# Shaping a minibinder for phosphopantetheine adenylyltransferase

How can one small protein complement both charged loops and an oily helical surface? This site on phosphopantetheine adenylyltransferase from Microbacteriaceae places lysine, arginine and hydrogen-bonding groups alongside methionine, proline, leucine and tyrosine. A binder has to cover the nonpolar groups while finding partners for any polar groups it shields from water.

Target sequence: MSSIAVVPGSFDPVTLGHLDVIRRAATIFDELHVLVVHNPGKSAMLPIAERVNLLQKSIDEDPEMPDNITVASWSVGLLVDYCTEVGANVLVKGIRSQIDVAYETPMVLMNRSLAGVETIFLLPEPSHSHVSSSLVRQVAALGGDVSEYVPPAVAQFLDKTRPA

Starting binder, 67 residues: DEELRRALREILENVNDDPRLVEILERFKRIFKDYLRPLLGDDLRRIAEYLVAGIYGDDDDEFRRRR

Computed backbone of the complex, before any changes:
Amino acid sequence: MSSIAVVPGSFDPVTLGHLDVIRRAATIFDELHVLVVHNPGKSAMLPIAERVNLLQKSIDEDPEMPDNITVASWSVGLLVDYCTEVGANVLVKGIRSQIDVAYETPMVLMNRSLAGVETIFLLPEPSHSHVSSSLVRQVAALGGDVSEYVPPAVAQFLDKTRPA
Amino acid sequence: DEELRRALREILENVNDDPRLVEILERFKRIFKDYLRPLLGDDLRRIAEYLVAGIYGDDDDEFRRRR
């Protein structure tokens, strides 16, 4: 029986915290899908294709990354619809504290109710857990240096697109 | 109930109605009282944003920060 898990997110952009969770999850399951999603309730900084490209580059450039990872995008339905499509029964999410568990619990129960999908939480290294994509976007918009928080591919991308 | 539906429509106004939204709201109401109301209170906009982010899989934590 093959185990397939999904790490979902907007990855706008991917951060070192995201990569930490992905790396850990990939050691646990036979296959791991990193899924870039579209939230119709908000606007993204980067187009989905760019988020996928930056994710793939960051995974490819990481020498500790296992080789069982697929990067995909999904904008045509609910998260659990993707899980059903690929035969994944498990979602993996990174958490930083018990407060995150409390906030995630309603959607854990919802996704179970909708499609029988279970959720597993992983803790990244504390050094990677402080910084969200939202904070990265805010710092970058102000011309700040985000290289400590994101993989090199993302830092290089943001540096190229920065006005001179 | 009706106020939550309105908040969801404001967030999703440019997206085709998913026929499952009625079912999702019914399932969510049962979960909301036990698990989410203690954390978010009765801020219907935040609740709607949480639900939308969650069902589409957005892991960005914007719903924890609101202006």

All structures and outcomes here come from computation, and none has been checked by experiment. Each candidate makes one mutation in the parent sequence, meaning the best design so far.

## 1. D58L

Binder Asp58, in a loop, hydrogen-bonds to target Ser10 and Asn39 and forms a salt bridge with Lys42. What happens when leucine takes its place?

Prediction: The mutation is expected to hurt badly, and the parent sequence stays. The model finds no reliable placement for this candidate. Leucine is similar in size but cannot supply aspartate's charge or side-chain hydrogen bonds, which probably explains the loss.

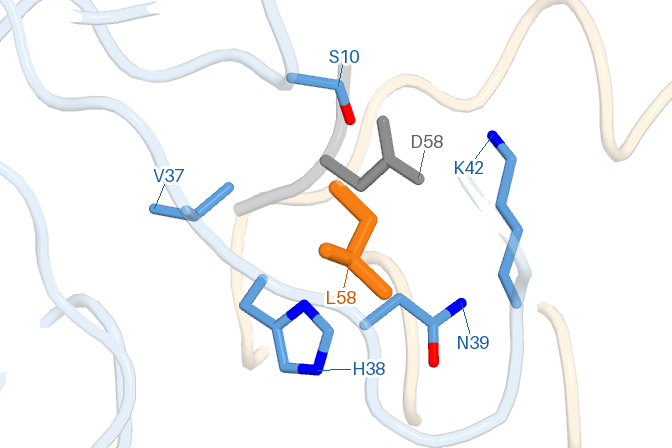
D58L, with the old side chain in gray, the new one in orange, and target Ser10, Asn39 and Lys42 in blue. Dashes in these pictures mark polar contacts in a single prediction; the discussion ignores those that don't recur across predictions.

## 2. Y56F

Binder Tyr56, in helix 3, lies against target Pro40, Gly77 and Leu78. Does removing its hydroxyl matter?

Prediction: Y56F is predicted to be neutral and is not adopted. Phenylalanine keeps the same contacts, suggesting that the ring does the packing.

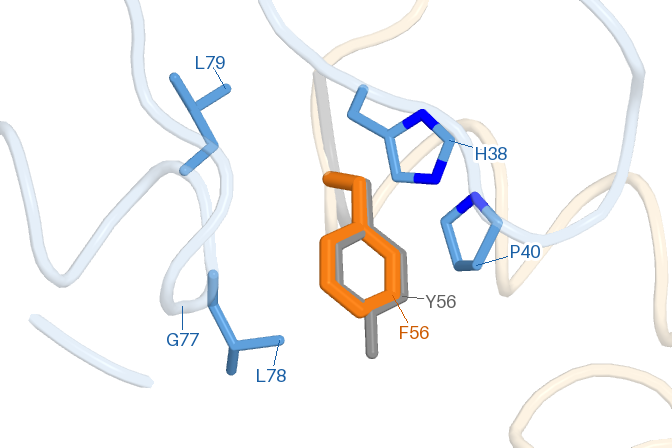
Y56F beside target Pro40, Gly77 and Leu78.

## 3. L39F

In helix 2, binder Leu39 touches target Ala102 and Tyr103. How does an aromatic ring fare here?

Prediction: By the model, this candidate is about as likely to bind as the parent sequence, so leucine stays. Phe39 also reaches target Ile99, without evident benefit.

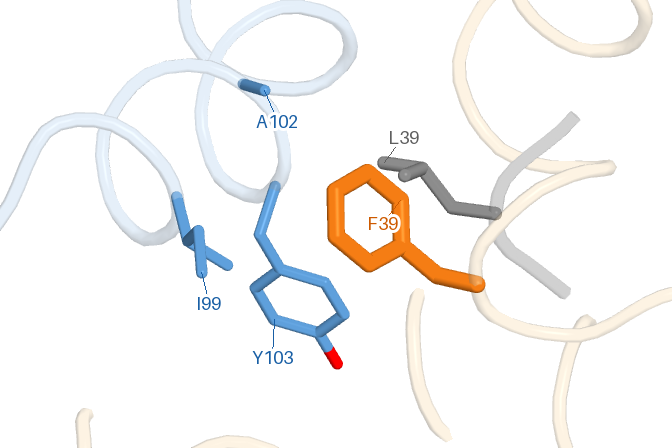
L39F with target Ile99, Ala102 and Tyr103.

## 4. E62D

Binder Glu62, in helix 4, forms a salt bridge with target Arg137. What does shortening the acid do?

Prediction: Little change in binding is expected, and glutamate is retained. Asp62 preserves the bridge and adds a hydrogen bond to target Ser134. Either length appears to bring the charge within reach.

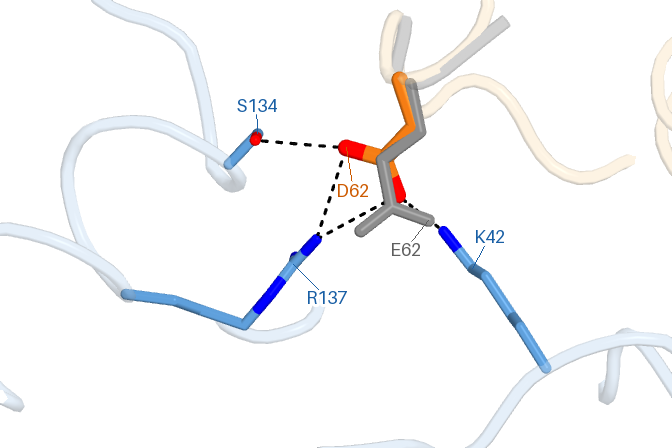
E62D near target Lys42, Ser134 and Arg137.

## 5. F28W

Binder Phe28, in helix 2, rests on target Met110. What follows from enlarging it to tryptophan?

Prediction: The two designs are about level by the score, leaving the parent sequence unchanged. Trp28 still meets target Met110, as binder Ile24 now does too. The flexible methionine seems to accommodate either ring.

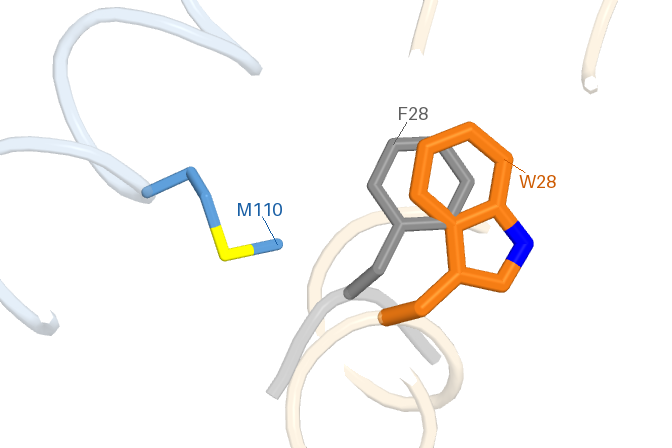
F28W next to target Met110.

## 6. R65I

Binder Arg65, in helix 4, only grazes target Ser132, Ser134 and Gln138. Does a nonpolar isoleucine change anything?

Prediction: The mutation is expected neither to help nor to hurt, and is set aside. Ile65 just brushes target Arg96, so neither side chain appears to contribute much.

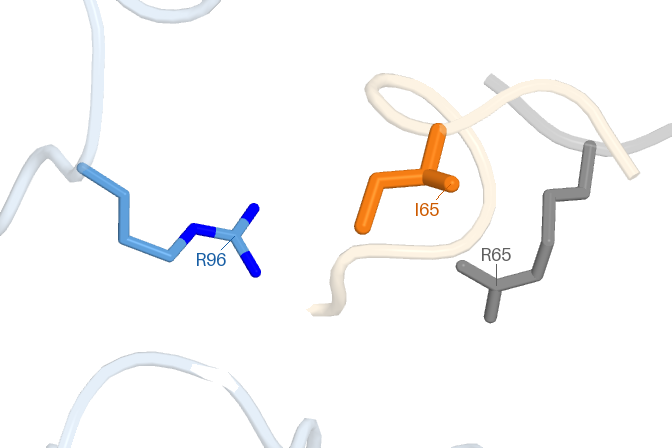
R65I near target Arg96, with the old binder overlaid on the new pose.

## 7. L51F

In helix 3, binder Leu51 makes only marginal contact with target Met107 and Met110. What does phenylalanine do here?

Prediction: L51F is predicted to improve binding and enters the parent sequence. Phe51 has no consistent target contact in this candidate, while packing is lost between binder Arg27 and target Ser113, and between binder Val52 and target Pro40. These contacts do not explain the gain.

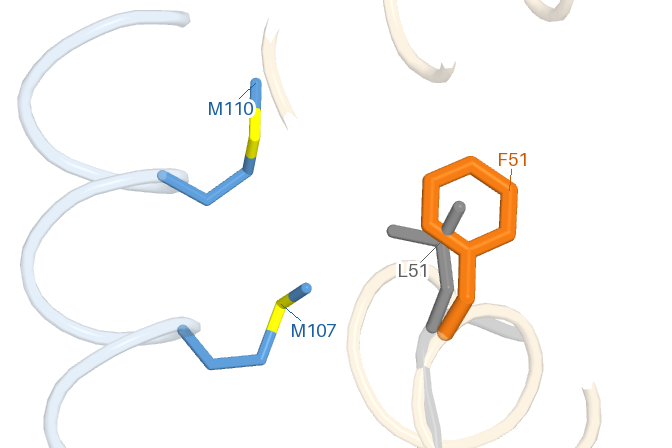
L51F with target Met107 and Met110.

## 8. L39Y

Binder Leu39 still sits against target Ala102 and Tyr103. How does tyrosine, a ring with a polar tip, compare?

Prediction: This candidate is inferior by the score and is dropped. Tyr39 keeps both neighbors, and binder Val15, Ile24 and Leu36 gain contacts with target Pro40, Met110 and Tyr103, respectively. The added packing leaves the decline unexplained, though the bulk or the hydroxyl may be awkward to accommodate.

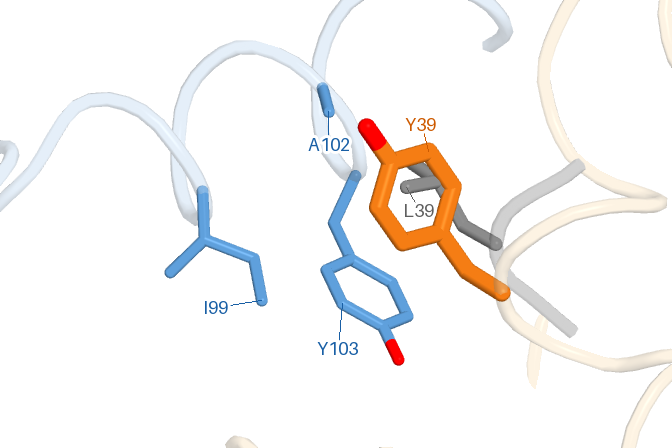
L39Y beside target Ile99, Ala102 and Tyr103.

## 9. Y56S

The ring of binder Tyr56 covers target Pro40, Gly77 and Leu78. What happens with serine, which has a hydroxyl but no ring?

Prediction: Y56S is predicted to be strongly deleterious, so tyrosine remains. Ser56 only skims target residues 37 to 40 and Leu79, although binder Val52 regains contact with target Pro40. Taken with Y56F, this suggests that the ring's broad surface matters much more than the hydroxyl.

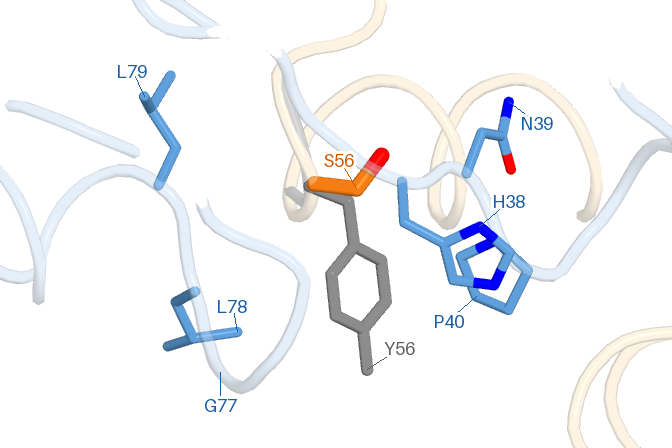
Y56S among target Asn39, Pro40, Gly77, Leu78 and Leu79.

## 10. V15T

Binder Val15 lies in a loop and has no lasting contact with the target. Does swapping a methyl for a hydroxyl matter there?

Prediction: The candidate is more likely to bind, by the model, and becomes the parent sequence. Thr15 touches target Pro40 too lightly to account for this. A more polar residue may simply suit the loop.

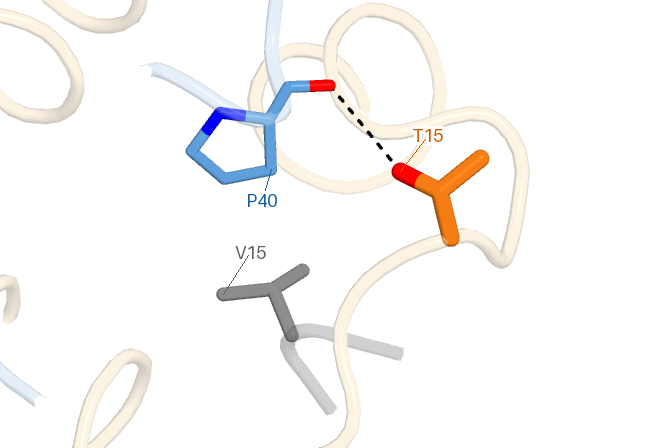
V15T near target Pro40, with the old binder superimposed on the new pose.

## 11. G54M

Binder Gly54, in helix 3, lies at the edge of contact with target Leu79 and Met107. What comes of adding a long, flexible side chain?

Prediction: G54M is predicted to impair binding and is discarded. Met54 does pack against target Met107 and Met110, but its bulk may hinder the close approach that glycine allows.

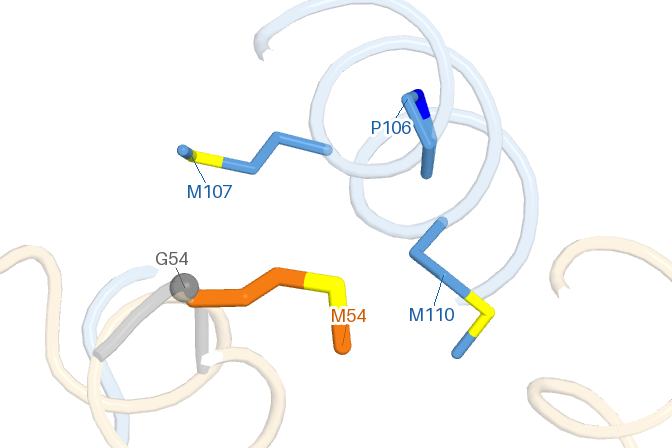
G54M with target Pro106, Met107 and Met110.

## 12. D60Q

Binder loop residue Asp60 forms salt bridges with target Lys42 and Arg137, and its backbone hydrogen-bonds to Lys42. What is the effect of an uncharged glutamine?

Prediction: The change is predicted to be roughly neutral, and aspartate stays. Gln60 instead lies against target Glu104, while binder Asp59 loses its contacts with target Gly9, Ser10 and His18. The contacts do not reveal why these losses cost so little.

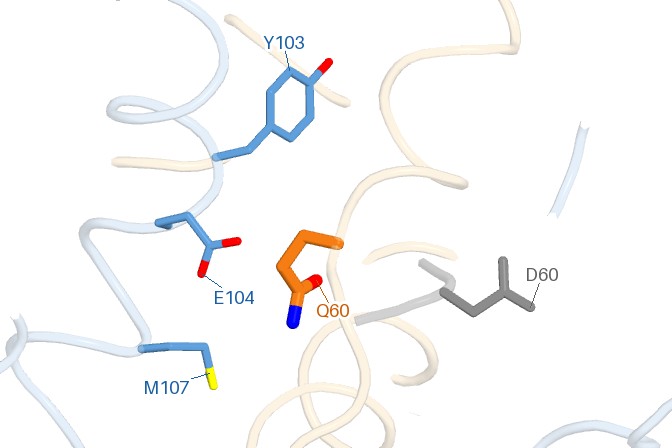
D60Q with target Tyr103, Glu104 and Met107, the old binder overlaid on the new pose.

## 13. R20L

Binder Arg20, in helix 2, leans on target Leu78 and forms a salt bridge with Asp81. How does leucine compare?

Prediction: R20L is expected to help and joins L51F and V15T in the parent sequence. Leu20 only brushes target Leu78, but binder Asp18 no longer sits near target Asp81, which may relieve repulsion.

Hydrogen bonds appear from binder Arg27 to the backbone of target Ser113, and between the backbone of binder Gly54 and target Asn111. Binder Leu36 gains contact with target Tyr103, while binder Tyr50 loses its hydrogen bond to that residue's backbone and its packing against target Pro106. The benefit may come from this wider adjustment.

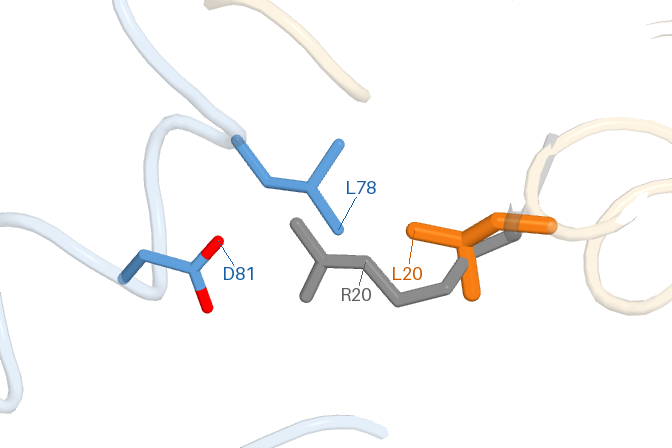
R20L beside target Leu78 and Asp81.

## 14. L39F

In the current parent sequence, binder Leu39 reaches target Ile99 as well as Ala102 and Tyr103. How does phenylalanine fare in this setting?

Prediction: This time the candidate is far less likely to bind, by the model, and leucine is kept. Phe39 has the same neighbors, but binder Gly54 loses its hydrogen bond to target Asn111. Binder Arg64 loses its salt bridge with target Asp100, along with an unfavorable proximity to target Arg96. A ring tolerated in candidate 3 may now disturb a fit altered by the intervening mutations.

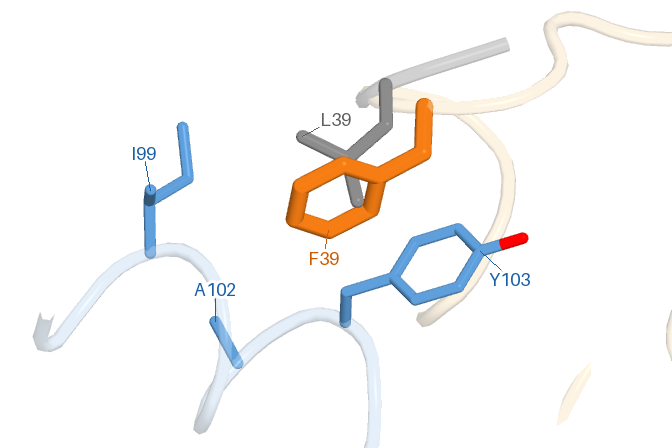
L39F against target Ile99, Ala102 and Tyr103.

## 15. I55V

Binder Ile55, in helix 3, contacts target Leu78 and Met110 and shares a backbone-to-backbone hydrogen bond with Leu79. What does trimming one carbon do?

Prediction: Binding is expected to stay about the same, so the parent sequence stands. Val55 preserves these interactions, and binder Asp61 gains a hydrogen bond to target Ser134. Either branched side chain seems sufficient.

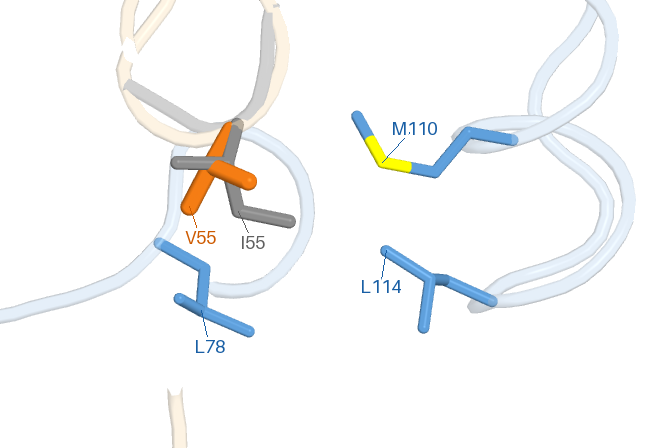
I55V with target Leu78, Met110 and Leu114.

## 16. G54I

The backbone of binder Gly54 now hydrogen-bonds to target Asn111. What happens with a branched isoleucine here?

Prediction: The mutation is predicted to be deleterious and is not carried forward. Ile54 meets target Met107 and Met110, but the hydrogen bond disappears. Binder Phe32 and Tyr50 lose contact with target Met107, and binder Leu36 with target Tyr103. As with methionine, added bulk probably interferes with a close fit.

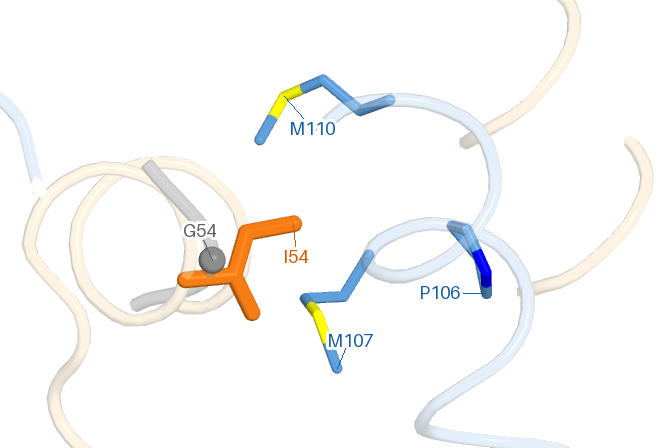
G54I beside target Pro106, Met107 and Met110.

## What this target wants from a binder

The best design carries L51F, V15T and R20L. It is far superior to the start by the score, and its interface is predicted with confidence.

Final sequence: DEELRRALREILENTNDDPLLVEILERFKRIFKDYLRPLLGDDLRRIAEYFVAGIYGDDDDEFRRRR

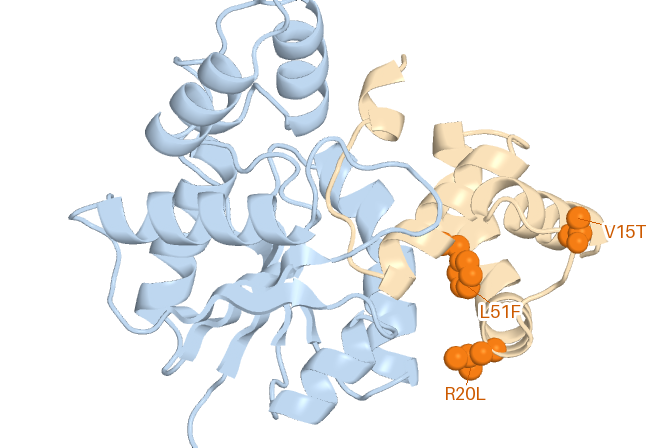
The final complex, with the target in pale blue, the binder in pale orange and the mutated side chains as orange spheres.

At the polar patch, the predictions favor an acidic binder loop, especially Asp58 facing target Ser10, Asn39 and Lys42. Binder position 60 tolerates glutamine, and position 62 takes either acid.

On the nonpolar surface, they favor an aromatic ring at binder position 56, isoleucine or valine at 55, phenylalanine or tryptophan at 28, and leucine at 39. Binder Ile31, Phe32, Tyr35 and Leu36 cover the area around target Pro106, though none is varied here. The model also prefers binder Thr15, Leu20 and Phe51, the last touching target Met110 in the final complex, so positions with little direct contact deserve attention.

The predictions argue against making binder position 58 nonpolar, removing the ring at 56, placing a ring at 39 in the final setting, or giving Gly54 a bulky side chain, even one that makes new contacts.